Antibody replacements against a KTSC domain

The target is a KTSC domain-containing protein from Bacteroidota.

Target sequence: MPSSVVLRINYHLELKALTVTFISGEIYLYENVPEKIYKEFKASVSKGNYLNRKIKKCYRAKKVL

Starting antibody Fv, with heavy (HC) and light (LC) chains each numbered sequentially: VH: QVQLQQSGPELVRPGVSVKISCKGSGYDFGDHLLHWVKQSHAESLEWIGVINAQSSKKNYNQKFKDKATMTVDISSSTAYLELARLTSEDSAIYYCARDKQLLLFFDYWGQGTLVTVSS VL: DIVMTQTPKFLLVSAGDKVTITCKASQSDEFGHTWYQQKPGQSPKLLIYYASIRFAGVPDRFTGSGYGTDFTFTISTVQAEDLAVYFCQQGYGRHNTFGGGTKVEIK

In silico complex, binder last:
Amino acid sequence: MPSSVVLRINYHLELKALTVTFISGEIYLYENVPEKIYKEFKASVSKGNYLNRKIKKCYRAKKVL
Amino acid sequence: QVQLQQSGPELVRPGVSVKISCKGSGYDFGDHLLHWVKQSHAESLEWIGVINAQSSKKNYNQKFKDKATMTVDISSSTAYLELARLTSEDSAIYYCARDKQLLLFFDYWGQGTLVTVSS
Amino acid sequence: DIVMTQTPKFLLVSAGDKVTITCKASQSDEFGHTWYQQKPGQSPKLLIYYASIRFAGVPDRFTGSGYGTDFTFTISTVQAEDLAVYFCQQGYGRHNTFGGGTKVEIK
């Protein structure tokens, strides 16, 4: 439960890659994420809710750490 | 100024362990990943693993899983690499390197720590 | 695991020559392709990241390109201070792999 809390969001425009760091220290990279989605995610009130509803369902993830 | 300062050279006998350090300064140590890299000779770089300085979450190259132990003391902004049961094949220069989480590449490297294992 | 094949292993060139180094990955990873320079007695230094982006302060003569599994690093007009070993790297995630290195010497 607490380990899934989003700590940090980074976006790599050239690669369209979104990196999400959780409070657990896990880091996931989401592929082919449009900048528009990153900006909406960054501006969202609940990062966890947005991640689950909009990002996990639409974009492939790779575990970085 | 970002700086990674590593501990000095080690000359050790086979079978013992060595622990080398990497102190970060000039940046928020907990906000970045730290990697360790082995250089056995001029044309050989091998990735050992990565540690999240804030959480101590880590991942090892499987080749080094039973050889290397990475730890962090966040209060002193210092990372450690311990190498166990040393053999002559462990003689190398060991680097720490910063992975800026935003960019996913190694932008700053420590000066390297020479480990020499002699019989 | 991904194998990085870097060629050539050695180049002896004159100042002013063009240097071309290639790296071939056994699998496409799409992210994190990087070039480092290591001068004698020094630590590696970042030159190129994301296949083609020069790091801050890196001269224009250093360029990178490539996509998929094939990546190229070029020094357009080599200078004496470019004597070094050059390494490619692929890694963004759980695994990082370096190429075998290319030693560039200037006669």

All structures and binding effects described here are computed, and none is measured.

What does LC Y92F do to the starting design? This CDR-L3 tyrosine rests against target K62.

Result: Predicted binding is about the same, and the starting design remains the incumbent. Phenylalanine keeps the K62 contact, although LC F31 loses target A17. The hydroxyl seems dispensable here.

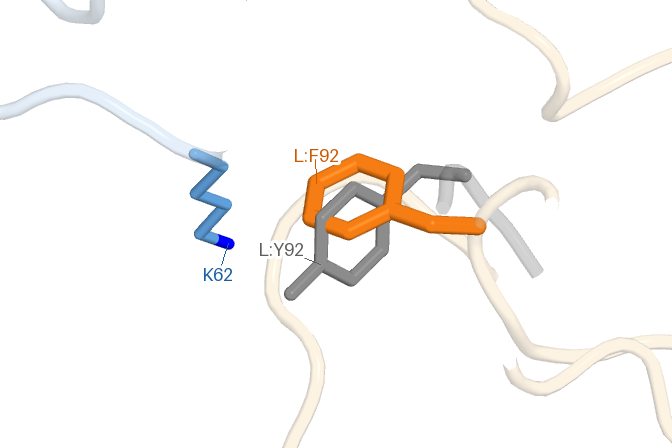
LC Y92F beside target K62, with the old side chain gray, the new one orange and target residues blue. These views use one predicted model apiece and draw its polar contacts as dashes; the description keeps to bonds found in a majority of the models.

How do HC S55N and LC G93E fare together? The CDR-H2 serine grazes target S24 and G25, and the CDR-L3 glycine grazes target V64.

Result: The pair is predicted to impair binding and is dropped. The mutant cannot be placed reliably on the target, so there are no contacts to explain the loss.

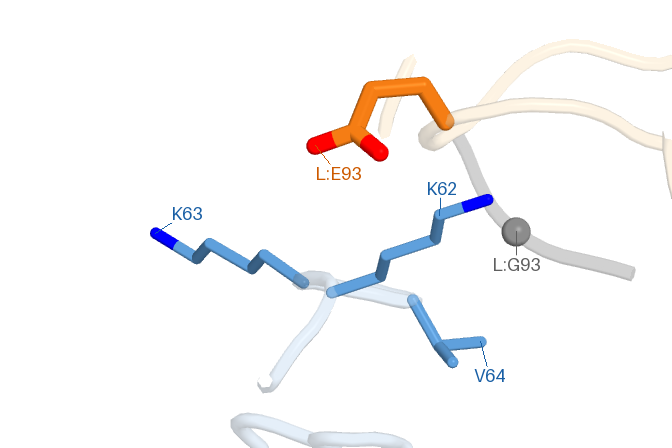
LC G93E near target K62, K63 and V64.

What follows from HC L102K with LC F31Q? The CDR-H3 leucine touches target N10, while the CDR-L1 phenylalanine lies across target L15, A17, L29 and E31.

Result: This mutant is predicted to impair binding, and the incumbent stays. Its position on the target is uncertain. Removing a ring from a largely hydrophobic patch may be costly, but the two replacements cannot be judged separately.

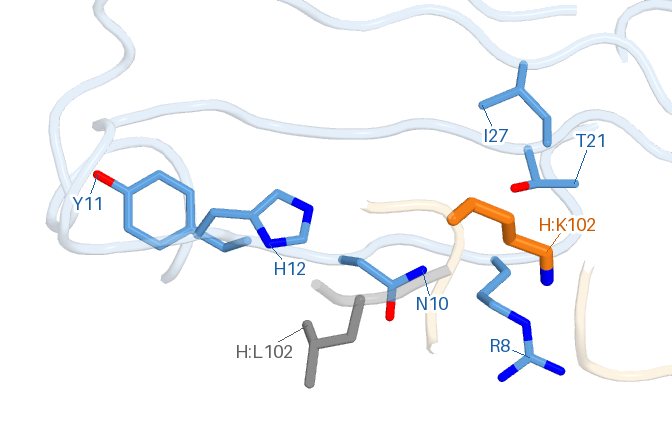
HC L102K among target R8, N10, T21 and I27.

What if the same residues, next to target N10 and the L15 patch respectively, change by HC L102Y and LC F31Y?

Result: Predicted binding hardly moves, and neither is kept. HC Y102 touches N10 and adds target I27, while LC Y31 leaves the hydrophobic patch and lies against target E31 and K62. Gains and losses may cancel.

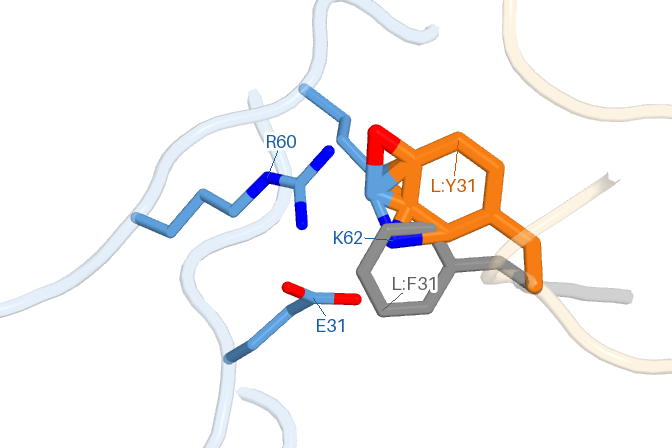
LC F31Y with target E31, R60 and K62.

How does the design respond to HC D31E and HC Q54E? D31 in CDR-H1 forms a salt bridge with target R8, and Q54 in CDR-H2 has no lasting contact.

Result: The pair is predicted to improve binding and gives a new incumbent. Both glutamates form salt bridges with R8, though HC N52 loses its hydrogen bond to the target G25 backbone. An arginine can engage several carboxylates, so the added pairing plausibly helps.

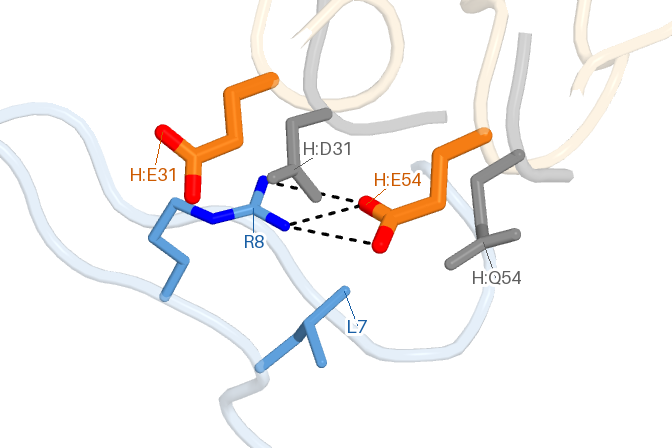
HC D31E and HC Q54E near target L7 and R8.

What comes of HC N52L with LC G32Y? The CDR-H2 asparagine now only brushes target G25, I27 and L65, and the CDR-L1 glycine makes no steady contact.

Result: Together they are predicted to improve binding, and both join the incumbent. The leucine settles against G25 and I27, while the tyrosine hydrogen-bonds to target E31 and leans on target K62. LC R94 gains a backbone hydrogen bond with target V64, and LC F31 gives up target L29 and K62. Either new side chain could help by filling underused space.

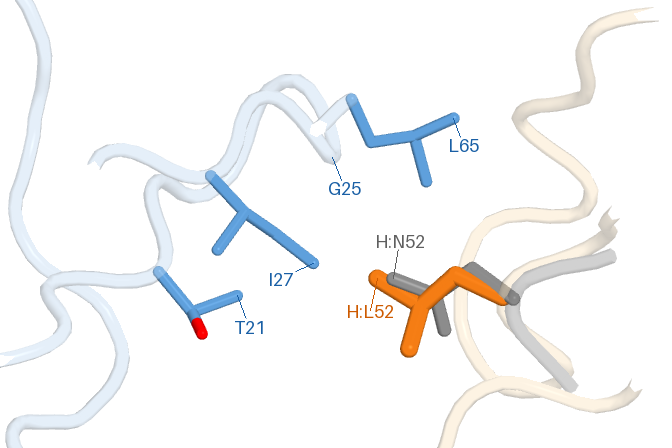
HC N52L with target T21, G25, I27 and L65.

What is the effect of LC Y49N? This framework tyrosine makes only glancing contact with target L15.

Result: Predicted binding is essentially unchanged, so the tyrosine stays. Asparagine makes no steady contact, and there was probably little to lose.

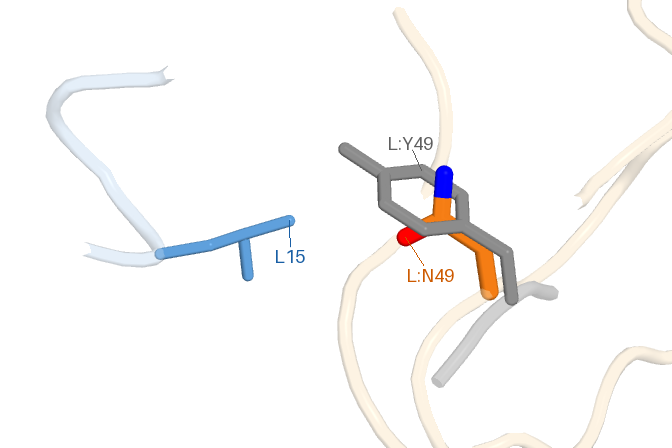
LC Y49N beside target L15.

What happens with HC L33R? This CDR-H1 leucine sits against target I27.

Result: The replacement is predicted to impair binding severely and is discarded. Arginine leaves I27, touches target L65 and hydrogen-bonds to the backbone of target V64, while LC R94 loses its own backbone bond to V64. A long, charged side chain probably fits poorly on this nonpolar surface.

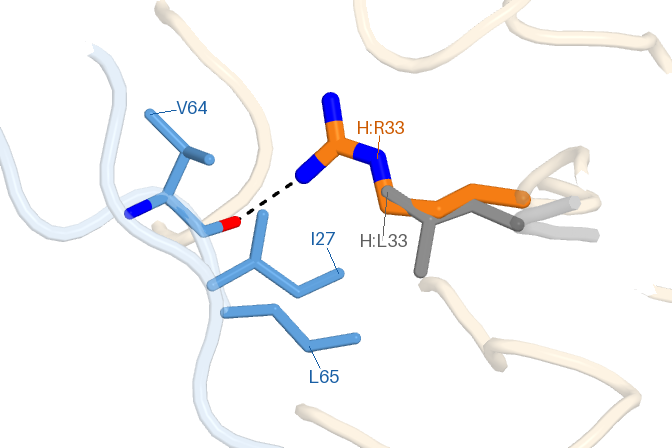
HC L33R with target I27, V64 and L65.

And HC L33F combined with HC L103Y? The first leucine contacts target I27, and the second, in CDR-H3, contacts target H12.

Result: This mutant, too, is predicted to impair binding severely, leaving the incumbent in place. Phenylalanine keeps I27 and reaches target V64 and L65, and tyrosine keeps H12, so lost contacts do not explain it. Both larger residues tried at HC 33 may crowd the site, although L103Y could be responsible here.

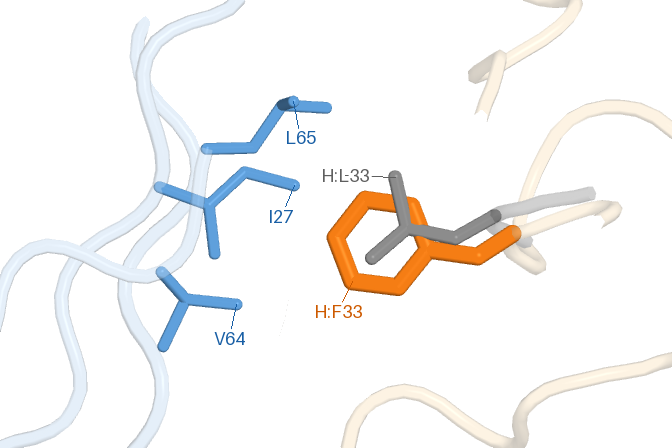
HC L33F with target I27, V64 and L65.

How do HC L52V and LC E30Q perform? The leucine covers target G25 and I27. The CDR-L1 glutamate forms salt bridges with target R60 and K62, though it lies near the like-charged target E31.

Result: The pair is predicted to impair binding sharply and is rejected. No dependable model of the complex emerges. Valine has less reach and glutamine cannot form salt bridges, so either could account for the loss.

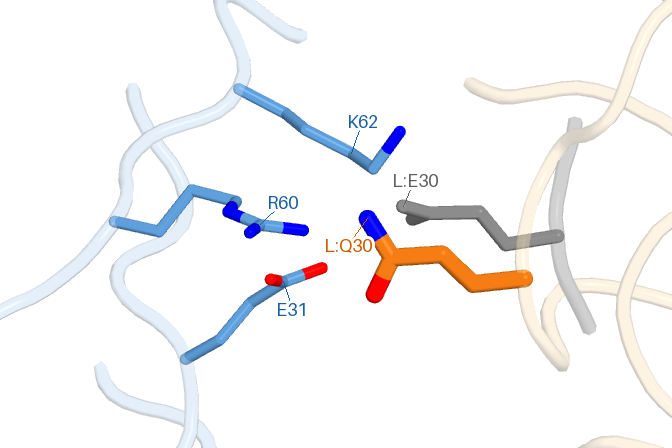
LC E30Q near target E31, R60 and K62.

What does HC L102K do alone? In the incumbent, this leucine lies against target T19 and I27.

Result: It is predicted to improve binding and is carried forward. Lysine keeps the I27 contact and hydrogen-bonds to target T21, despite the nearby positive charge of target R8. HC D28 takes over from HC E31 in pairing with R8, and HC E31 hydrogen-bonds to target N10. A long hydrocarbon stem with a polar tip seems to suit this mixed surface. The earlier loss with L102K may therefore reflect LC F31Q, or the acids and other replacements not yet present then.

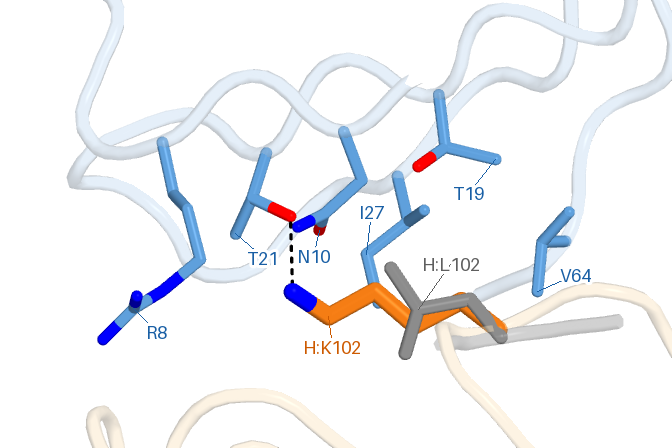
HC L102K among target R8, T19, T21 and I27.

What about HC E54D? The glutamate touches target L7 and forms a salt bridge with target R8.

Result: Shortening the acid is predicted to impair binding, so glutamate stays. Aspartate still pairs with R8 but loses L7, and the bridge from HC D28 to R8 also disappears. Reach appears to matter as well as charge.

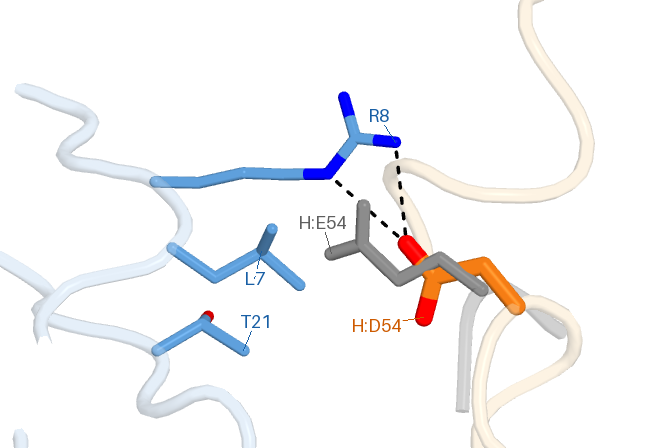
HC E54D with target L7, R8 and T21.

How do HC L104V and LC E30D compare with the incumbent? The CDR-H3 leucine touches target K62 and V64, and the glutamate pairs with target R60 close to target E31.

Result: Predicted binding stays level, and neither is adopted. Valine loses steady contact, while aspartate keeps the R60 bridge without the close approach to target E31. These effects may offset each other, or both may be small.

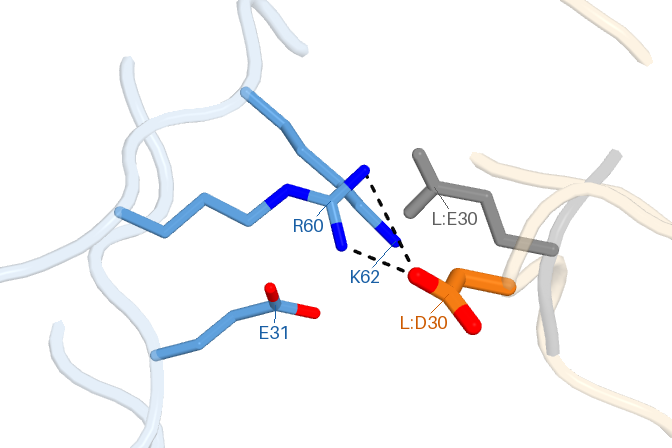
LC E30D with target E31, R60 and K62.

What do HC S55V and LC I53Y bring? The serine skims target G25, and the CDR-L2 isoleucine skims target L15.

Result: This mutant is predicted to improve binding and becomes the incumbent. Valine lightly touches target L7, I23 and G25, and tyrosine makes firmer contact with L15. Better coverage of nonpolar surface is a likely reason, though neither replacement is tested alone.

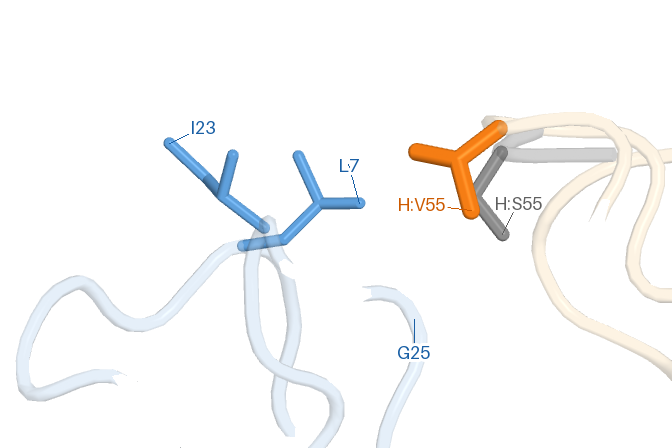
HC S55V near target L7, I23 and G25.

What follows from LC Y50W and LC Y92V? Y50 in CDR-L2 rests on target L15, and Y92 on target K62.

Result: There is no clear change in predicted binding, and both tyrosines remain. Tryptophan spreads over target L15, A17 and L29, but valine leaves K62 and only grazes target V64. LC E30 also loses its bridge to K62. One ring's gain may balance the other's removal.

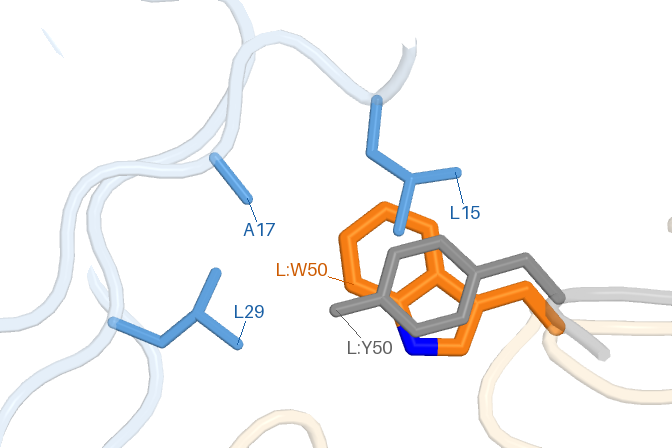
LC Y50W with target L15, A17 and L29.

How does HC L52F fare with LC Y49I? The leucine contacts target G25 and I27, and the tyrosine now sits against target L15.

Result: The combination is predicted to impair binding and is set aside. Isoleucine keeps L15, while phenylalanine keeps I27 but trades G25 for target T21 and L65. HC E31 replaces HC D28 as a partner of target R8. Since LC 49 tolerated a replacement earlier, the ring at HC 52 is the likelier cause, but this is unproven.

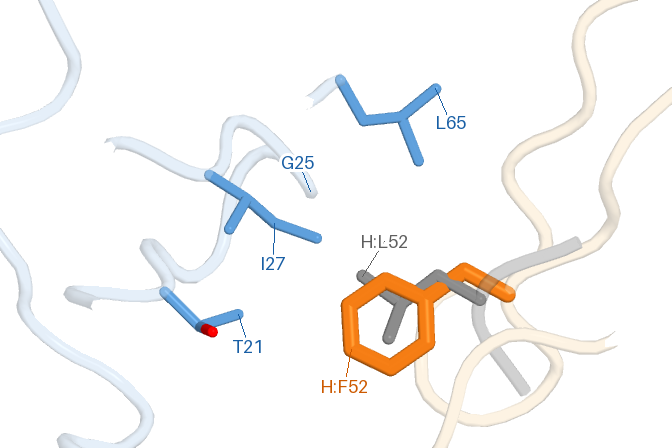
HC L52F among target T21, G25, I27 and L65.

What happens with LC D29V, LC G93T and LC R94L? D29 in CDR-L1 has no steady contact at this stage. G93 and R94 in CDR-L3 form backbone hydrogen bonds with target V64, and R94 lies near the like-charged target K63.

Result: The three together are predicted to improve binding, and all are kept. The leucine rests on target L65, while neither valine nor threonine holds a contact. The V64 bonds and the bridge from LC E30 to target K62 are lost, but LC Y92 gains a backbone hydrogen bond to K62. Exchanging charge repulsion for a hydrophobic contact may explain the gain.

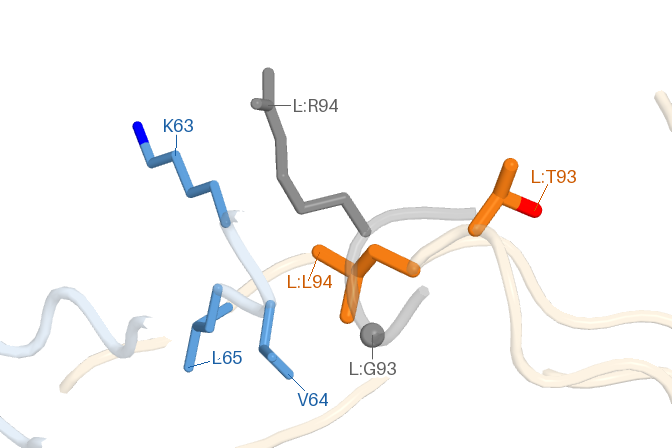
LC R94L and LC G93T with target K63, V64 and L65.

This incumbent is the best design overall, predicted with a confidently modelled interface to bind far better than the start. It carries HC D31E, N52L, Q54E, S55V and L102K, and LC D29V, G32Y, I53Y, G93T and R94L.

Final design: VH: QVQLQQSGPELVRPGVSVKISCKGSGYDFGEHLLHWVKQSHAESLEWIGVILAEVSKKNYNQKFKDKATMTVDISSSTAYLELARLTSEDSAIYYCARDKQKLLFFDYWGQGTLVTVSS VL: DIVMTQTPKFLLVSAGDKVTITCKASQSVEFYHTWYQQKPGQSPKLLIYYASYRFAGVPDRFTGSGYGTDFTFTISTVQAEDLAVYFCQQGYTLHNTFGGGTKVEIK

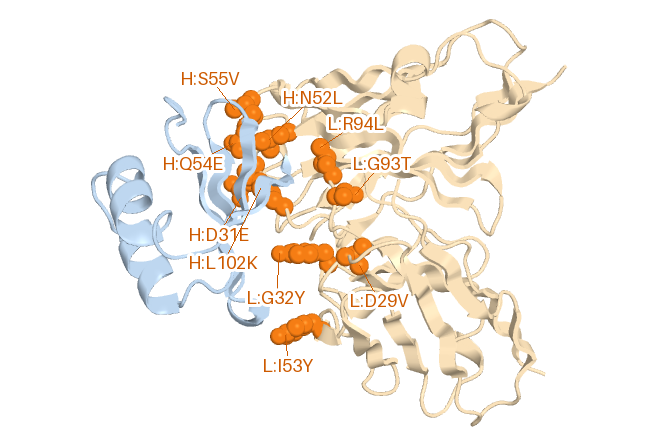
The final complex, with the target pale blue, the binder pale orange and side chains that differ from the start as orange spheres.

The predictions favor acids around target R8, supplied by HC 31 and HC 54, with glutamate preferred to aspartate at HC 54. Near target G25 and I27 they favor modest aliphatic residues: leucine at HC 33 and HC 52, and valine at HC 55. Lysine at HC 102 serves both target I27 and T21. Many of these choices come from combined replacements, so their individual value is uncertain.

On the light chain, the favored design has tyrosines at LC 49, 50 and 53 around target L15, tyrosines at LC 32 and 92 against target K62, and an acid at LC 30 facing target R60. LC Y32 also hydrogen-bonds to target E31, and leucine at LC 94 meets target L65 without placing a positive charge beside target K63.

The predictions argue against arginine at HC 33 and, less certainly, against rings at HC 33 or 52, shortening HC 52, or glutamine at LC 30 or 31. Extra contacts alone do not ensure better predicted binding, and size and charge appear to need matching to each patch.